# Designing an antibody Fv against mycoredoxin

Target, bacterial mycoredoxin: MIKMYTTSWCPDCVAAKTALKKKGLEFEEIDIEQTEGAAEYVMSVNGGRRSVPTLVYQGDAVSLSNFSRAKLDAYLEKHGLQGA

Starting Fv, numbered sequentially along each chain: VH: EVQLQESGPSLVKPSQTLSLTCSVTGDSVTSNSWSWIRKFPGNKLEYMGYIFISGSTLYHPSLKSRISITRDTSKNQYYLQLNSVTTEDTATYYCARSLGDYWGQGTSVTVSS VL: DIVLTQSPATLSVTPGDSVSLSCRASQSVYRYLHWYQQKSHESPRLLIKYASRLESGIPSRFSGSGSGTDFTLSINSVETEDFGMYFCQQDNKSPLTFGGGTKLEIK

Here is the predicted structure of the unmutated complex.
């Protein structure tokens, strides 16, 4: 299960969620402003920055801030998640 | 109720190592992240660093060469070690849960010959 | 480093007055700006998280607003227990930084 660390006001997060939904991929959303410890985790994997959206799959975290389809596609390909 | 209490020396000589303990009650030291913060004379506050739930740390860049934050789950404590202190390290030192939702009472440390 | 500039440095008021304290960031911190109160001989106390979220147990006369670079802490009808230091703090980017503080004192 992909985890996506997000905030409710973040445009890049909306874009990332929309792109995952269009690919038919399931993911768990974790709002870093509502979930205790989530913001600290995001900082710990992003060099001290609250970078959202951050995807985590099988312990591999990546920031997709300044979202682009290319960033998402590269991550999904790395993990064999985009289908053929 | 979460409570944090700092303990350690109130006087340290220049070039020595400052070692402080934060004792935690009402929460587990492994269930959250924890920070050390200090207040200089003149009311300037500085985040010194953090220990995350994973055990990894993030330090203020100006302190990175001489700071260490560690924890002991069996004693439910976490620690600050600051090497090679100077008089500029004179401050009140606080431990805090997470990024600062609970604070200890603070401990005054003077660095003086 | 993100510099937080608080103004005024000192604000003298009579209990019952309403006041606003300013915090300006040198670059955007989005909503990752928090407000602390520190009374004399006490530890800092978190009042507001994420610019506008009032912490549990904090009186409703406290409120926060702003995003990006300009933030305000407002106290509606100051009470005698409100006098002390107020600090803003950002955790958008390491190193985490505090403002220089505003002293709220009795006129």
């Amino acid at each position: 299960m992909i985890k996506m660390y997000t905030t409710s006001w973040c445009p890049d997060c909306v874009a990332a969620k929309t792109a995952l939904k269009k690919k038919g991929l399931e993911f768990e959303e974790i709002d870093i402003e509502q979930t205790e410890g989530a913001a600290e985790y995001v900082m710990s994997v992003n060099g001290g920055r609250r970078s959202v959206p951050t995807l985590v799959y099988q312990g591999d975290a990546v920031s997709l801030s300044n979202f682009s389809r290319a960033k998402l596609d590269a991550y999904l390909e790395k993990h064999g998640l985009q289908g053929a | 109720e979460v409570q944090l209490q700092e303990s350690g020396p109130s006087l340290v000589k220049p070039s020595q190592t400052l070692s402080l303990t934060c004792s935690v009650t009402g929460d587990s030291v492994t269930s959250n992240s924890w920070s050390w913060i200090r207040k200089f004379p003149g009311n300037k506050l500085e985040y010194m660093g953090y220990i995350f739930i994973s055990g990894s740390t993030l330090y203020h860049p100006s302190l990175k060469s001489r700071i260490s934050i560690t924890r002991d789950t069996s004693k439910n404590q976490y620690y600050l070690q600051l090497n090679s202190v100077t008089t500029e390290d004179t401050a009140t030192y606080y431990c805090a849960r997470s990024l600062g939702d609970y604070w200890g009472q603070g401990t005054s440390v003077t660095v003086s010959s | 480093d993100i510099v937080l500039t608080q103004s005024p440095a000192t604000l003298s008021v009579t209990p019952g007055d309403s006041v606003s304290l300013s915090c300006r960031a040198s670059q955007s911190v989005y909503r990752y700006l928090h407000w602390y109160q520190q009374k004399s001989h006490e530890s800092p106390r978190l009042l507001i998280k994420y610019a506008s979220r009032l912490e549990s147990g904090i009186p409703s006369r406290f409120s926060g607003s702003g995003s990006g670079t300009d933030f305000t802490l407002s106290i509606n009808s100051v009470e005698t227990e409100d006098f002390g230091m107020y600090f803003c703090q950002q955790d958008n980017k390491s190193p985490l930084t505090f403002g220089g503080g505003t002293k709220l004192e009795i006129k």

All structures here are predictions, and effects on binding are scored from those models rather than measured.

## CDR-H3 and the neighbouring loops

Trial 1 makes heavy-chain L99->R in CDR-H3 and light-chain R31->Q in CDR-L1, and is inferior to the starting design by the score. Neither design docks reliably, so contacts cannot explain the difference. The start remains the parent.

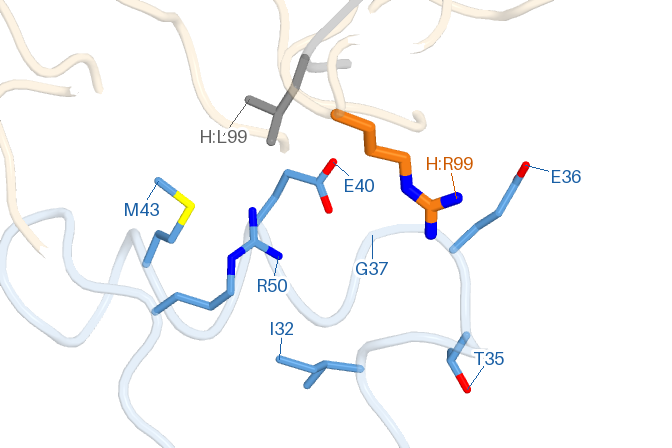
Heavy-chain L99->R near target E36, E40 and M43, with the old side chain gray, the new one orange and target residues blue. Only one of the repeated predictions is pictured each time, with dashes for its possible hydrogen bonds; the text follows the consensus of the predictions, so the two can differ.

In trial 2, heavy-chain L58->I and light-chain K93->Q are predicted to improve binding. A defined pose emerges, in which light-chain Q93 hydrogen-bonds to target R49 and lies against it, while heavy-chain I58 grazes target M43, G47 and G48. A neutral amide plausibly suits the arginine better than a positive lysine does, though neither swap is tested alone. This design becomes the parent.

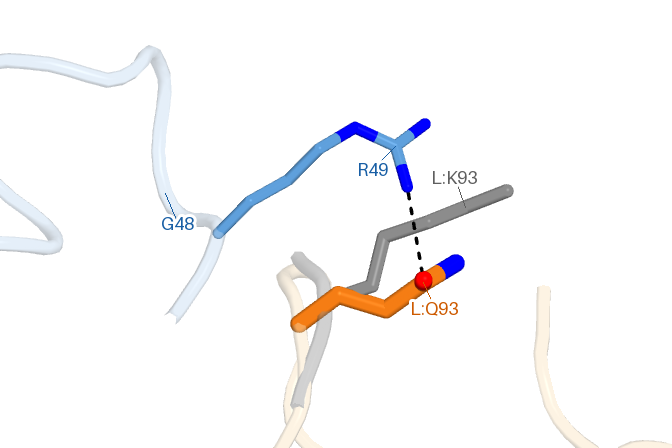
Light-chain K93->Q beside target G48 and R49.

Trial 3, light-chain R31->M with Y50->K, is predicted to impair binding. In the parent, light-chain R31 rests on target W9 and forms a salt bridge with E33, while light-chain Y50 packs against target E33 and R50 and hydrogen-bonds to the latter. The variant has no dependable pose, perhaps because methionine cannot pair with the acid and lysine brings like charge toward the arginine.

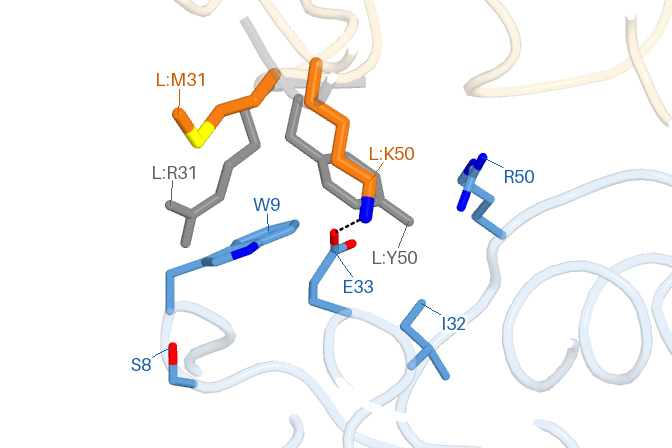
Light-chain R31->M and Y50->K around target W9, E33 and R50.

Heavy-chain L99->H and light-chain N92->W make trial 4 far inferior by the score. Heavy-chain L99 lies against target E40 and M43 in the parent, and light-chain N92 shares a backbone hydrogen bond with target R50. Docking becomes uncertain: histidine may be too polar for the methionine, or tryptophan too bulky where the backbones meet.

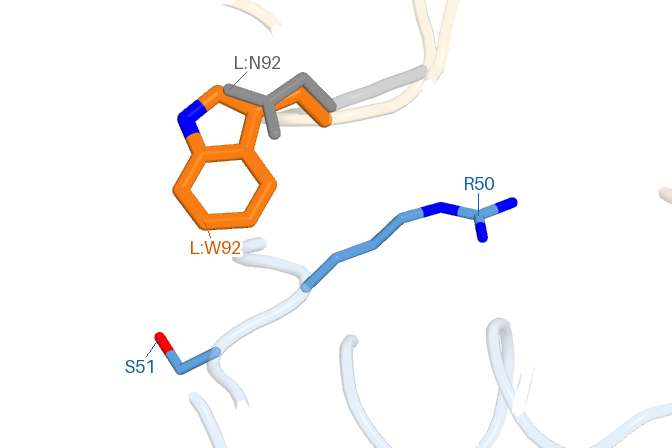
Light-chain N92->W next to target R50 and S51.

Trial 5 pairs heavy-chain L99->I with light-chain L96->K and is predicted to impair binding severely. Both leucines reach target M43 in the parent, the light-chain one only lightly, and the variant finds no reliable pose. Isoleucine keeps the hydrophobicity but changes the shape, while lysine may put an unpaired charge by a nonpolar surface.

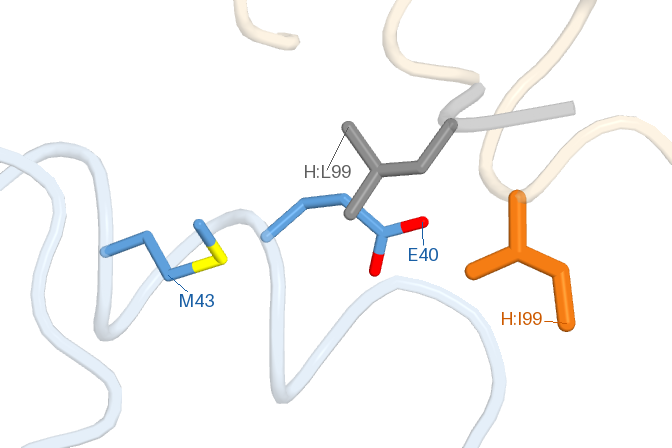
Heavy-chain L99->I by target E40 and M43, with the variant overlaid on the parent's pose.

## The target helix and the R49–R50 loop

With heavy-chain F52->S and light-chain N92->G, trial 6 is inferior by the score. Heavy-chain F52, in CDR-H2, covers target E40 and S44 on the helix, a surface serine is probably too small to span. Glycine can still make the backbone bond to target R50 but may loosen CDR-L3. The model no longer settles on a pose.

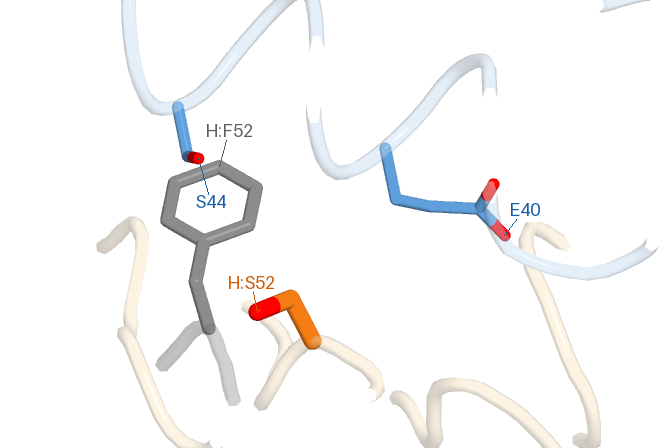
Heavy-chain F52->S facing target E40 and S44.

Trial 7 brings light-chain R53->M and Q93->N, and a large predicted impairment of binding. The parent's light-chain R53 hydrogen-bonds to the backbone of target E33, which a methionine side chain cannot do. Asparagine keeps the amide of light-chain Q93 but, being one carbon shorter, may not reach target R49. The variant's placement is unresolved.

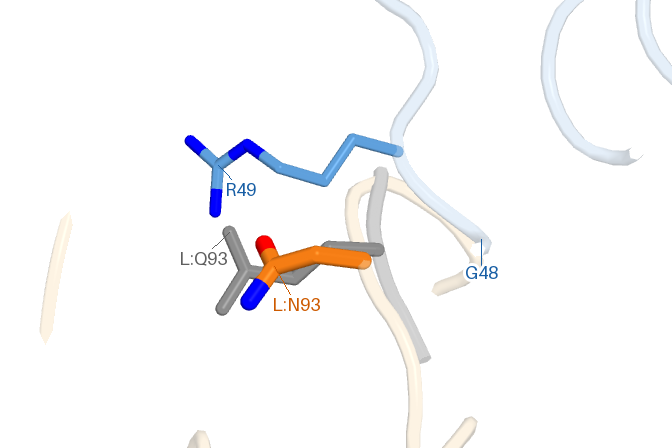
Light-chain Q93->N near target G48 and R49.

Trial 8, heavy-chain S33->R with L99->V, scores as far inferior. The parent's heavy-chain S33 just brushes target E40, so arginine might seem a natural partner, yet no trustworthy pose results. There may be no room for it, or valine may be too short to replace the leucine against target E40 and M43.

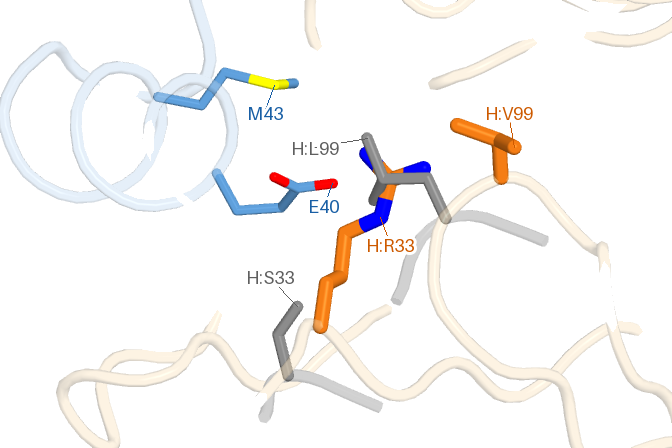
Heavy-chain S33->R and L99->V by target E40 and M43.

In trial 9, heavy-chain F52->N and R97->E are predicted to impair binding sharply, and docking is again uncertain. Heavy-chain R97 forms a salt bridge with target E36 in the parent, so reversing its charge probably turns attraction into repulsion. Asparagine also gives up the ring that covers target E40 and S44.

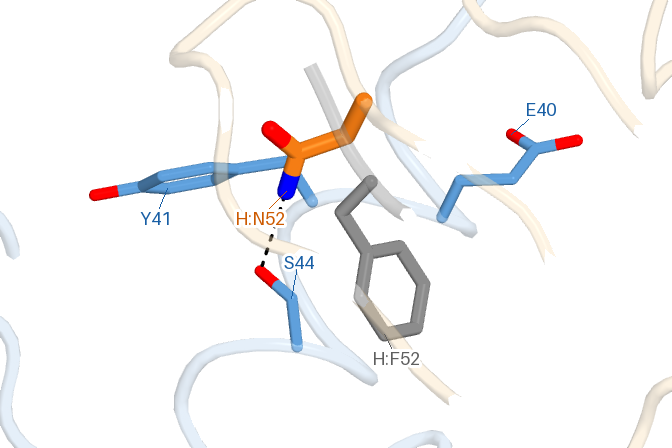
Heavy-chain F52->N opposite target E40, Y41 and S44.

Trial 10 combines heavy-chain S33->K and light-chain N92->W, and is far inferior by the score. The parent's light touch on target E40 and backbone bond to target R50 give way to an undefined pose. The result echoes trials 8 and 4, suggesting limited space at one or both positions without showing which.

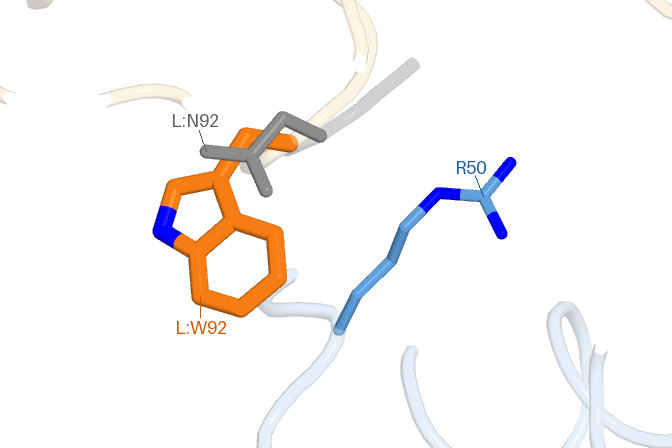
Light-chain N92->W against target R50.

## The W9 patch and the aromatic side chains

Heavy-chain F52->L and light-chain Y30->V leave trial 11 level with the parent by the score. The leucine keeps target E40 but loses S44, and the valine only skims target W9, on which the tyrosine rests. Heavy-chain N32 and S33 gain hydrogen bonds to target E36 and E40 respectively, while light-chain Y50 lets go of target R50 and light-chain R53 loses its bond to target E33. These changes appear to cancel, and the parent is kept.

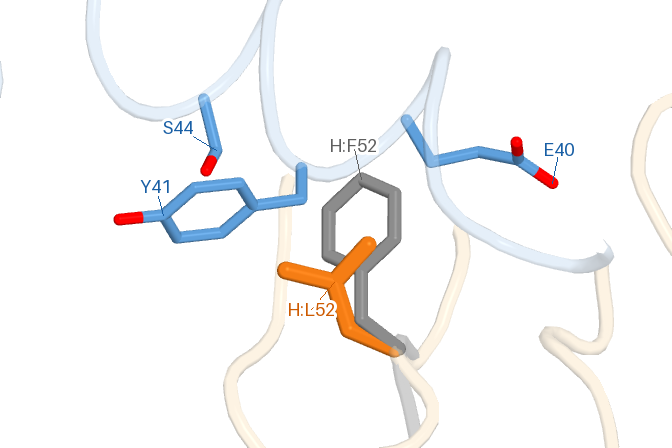
Heavy-chain F52->L near target E40, Y41 and S44, with the parent overlaid on the variant's pose.

Trial 12, light-chain Y32->W with N92->T, is predicted to improve binding greatly. Like the tyrosine, light-chain W32 packs on target W9 and R50 and hydrogen-bonds to E33. Light-chain T92 keeps the backbone bond to target R50. Some packing is even lost, between light-chain position 32 and target E33 and between light-chain Y50 and target R50, so the contacts alone do not explain the gain. The broader indole may fit more snugly, or threonine may steady CDR-L3. Both swaps pass into the new parent.

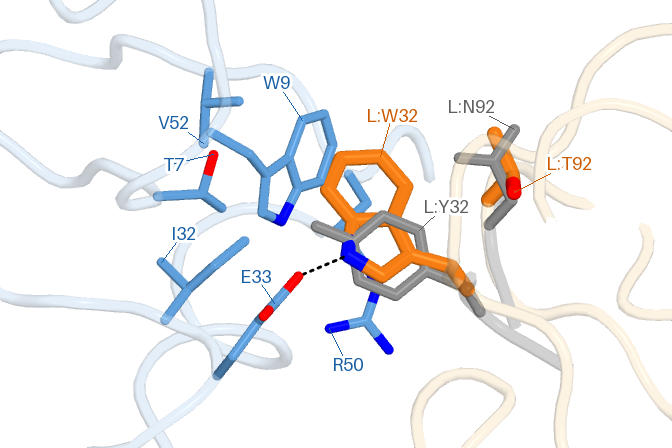
Light-chain Y32->W and N92->T among target W9, E33 and R50.

Trial 13 makes heavy-chain F52->M and light-chain L96->Y, and proves inferior by the score. In this parent, heavy-chain F52 spans target E40, M43 and S44, whereas methionine holds only S44. Light-chain Y96 retains the leucine's contact with target M43, and also packs on G48 and hydrogen-bonds to its backbone. Heavy-chain L99 and light-chain D91 gain contact with target M43, but heavy-chain I58 leaves target G47. The additions apparently do not repay the losses.

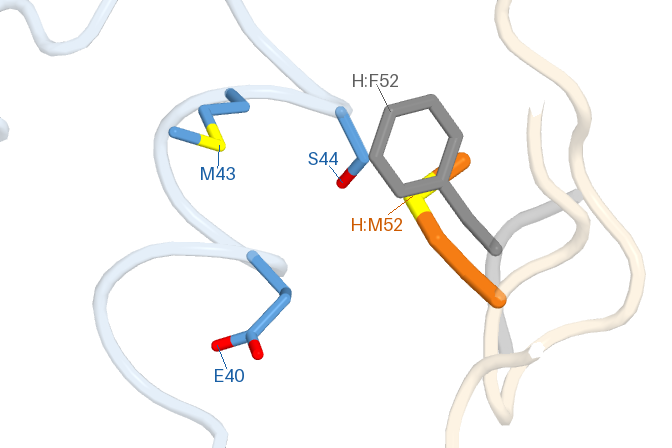
Heavy-chain F52->M along target E40, M43 and S44.

## Around target E40 and R50

In trial 14, heavy-chain N32->H and Y50->F are superior by the score. The histidine grazes target E36 just as the asparagine does. Heavy-chain F50 packs against target E40, whereas the tyrosine makes no consistent contact. Removing the hydroxyl may let the ring settle closer, although the histidine could also contribute. This variant becomes the parent.

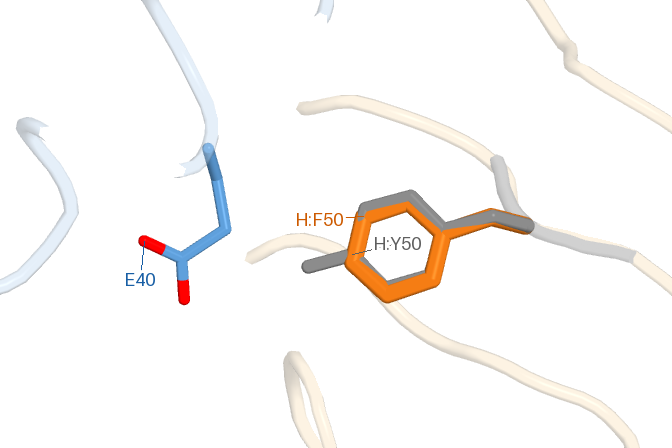
Heavy-chain Y50->F beside target E40.

Light-chain D91->R and S94->Q, in trial 15, are predicted to impair binding heavily. The parent's light-chain D91 holds target R50 by a salt bridge and a backbone hydrogen bond, and light-chain S94 sits against target G48, bonded backbone to backbone. The variant docks unreliably, probably because arginine repels arginine or glutamine crowds the close approach to the glycine.

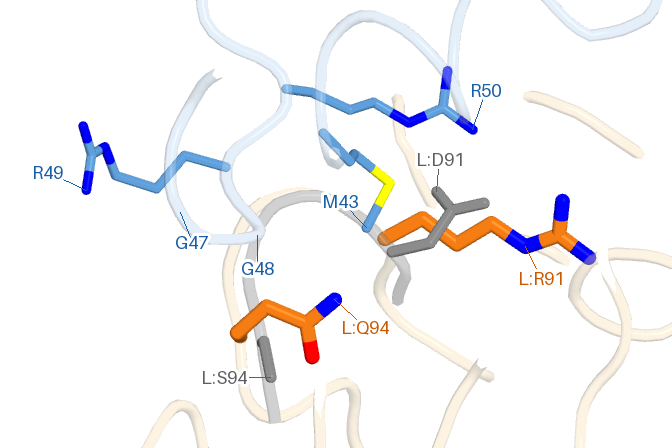
Light-chain D91->R and S94->Q near target G48, R49 and R50, with the variant overlaid on the parent's pose.

Trial 16, heavy-chain S33->G with light-chain Y50->G, comes out far inferior by the score. Packing on target E40 by heavy-chain S33 dwindles to a graze. Light-chain Y50, which in this parent lies on target E33 and R50 and hydrogen-bonds to R50, gives way to a glycine with no lasting contact. Heavy-chain I58 also slips off target G47. The smaller residues likely leave gaps, and the parent stays.

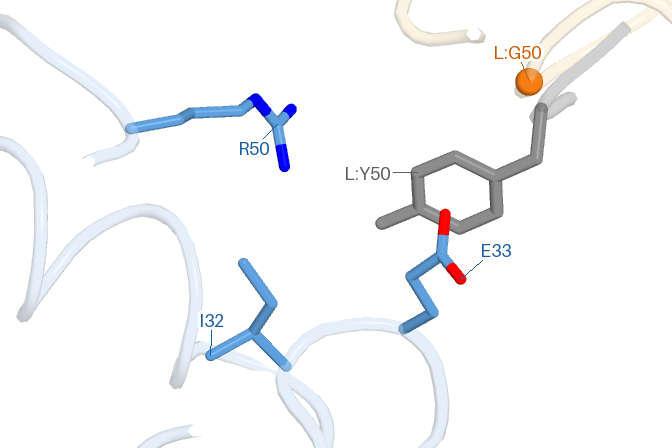
Light-chain Y50->G near target I32, E33 and R50.

## The whole interface

The best design is that of trial 14, carrying heavy-chain N32->H, Y50->F and L58->I and light-chain Y32->W, N92->T and K93->Q. It is far superior to the start by the score, and its interface is modelled with confidence.

Final Fv: VH: EVQLQESGPSLVKPSQTLSLTCSVTGDSVTSHSWSWIRKFPGNKLEYMGFIFISGSTIYHPSLKSRISITRDTSKNQYYLQLNSVTTEDTATYYCARSLGDYWGQGTSVTVSS VL: DIVLTQSPATLSVTPGDSVSLSCRASQSVYRWLHWYQQKSHESPRLLIKYASRLESGIPSRFSGSGSGTDFTLSINSVETEDFGMYFCQQDTQSPLTFGGGTKLEIK

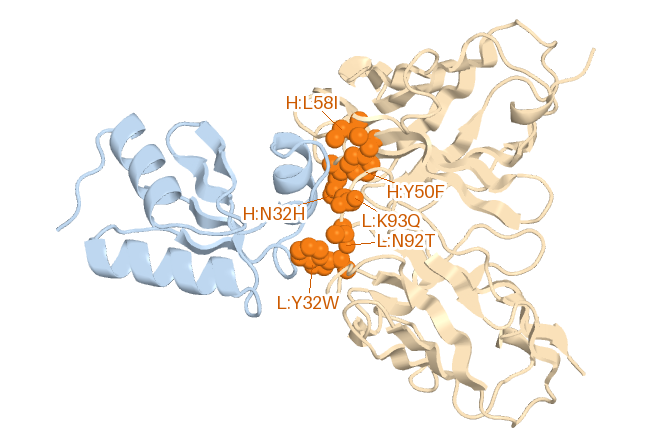
The final complex, with the target pale blue, the Fv pale orange and side chains that differ from the start as orange spheres.

Every trial changes two residues, so preferences at single positions are inferences. On the target's G48–R50 loop, the predictions favor a closely fitting CDR-L3: acidic light-chain D91 for R50, compact light-chain T92 and S94 where the backbones pair, and the long, neutral light-chain Q93 for R49. Around target W9, E33 and R50, they favor aromatic light-chain W32 and Y50, with light-chain R31 resting on W9 and R53 bonding to the E33 backbone. Light-chain Y30 also covers W9, though a variant with valine there scores about the same.

Along the target's E40–S44 helix, the models prefer hydrophobic heavy-chain F50, F52 and L99 beside a small heavy-chain S33, with leucine apparently tolerable at position 52. Heavy-chain S98 hydrogen-bonds to target E40, R97 supplies the positive charge for target E36, and I58 rests on target G47.

The predictions argue against reversing the charge of heavy-chain R97 or light-chain D91, and against placing lysine or arginine by the target's arginines. Designs also score worse with long basic side chains at heavy-chain position 33, tryptophan at light-chain position 92, small polar residues at heavy-chain position 52, or the ring of light-chain Y50 removed.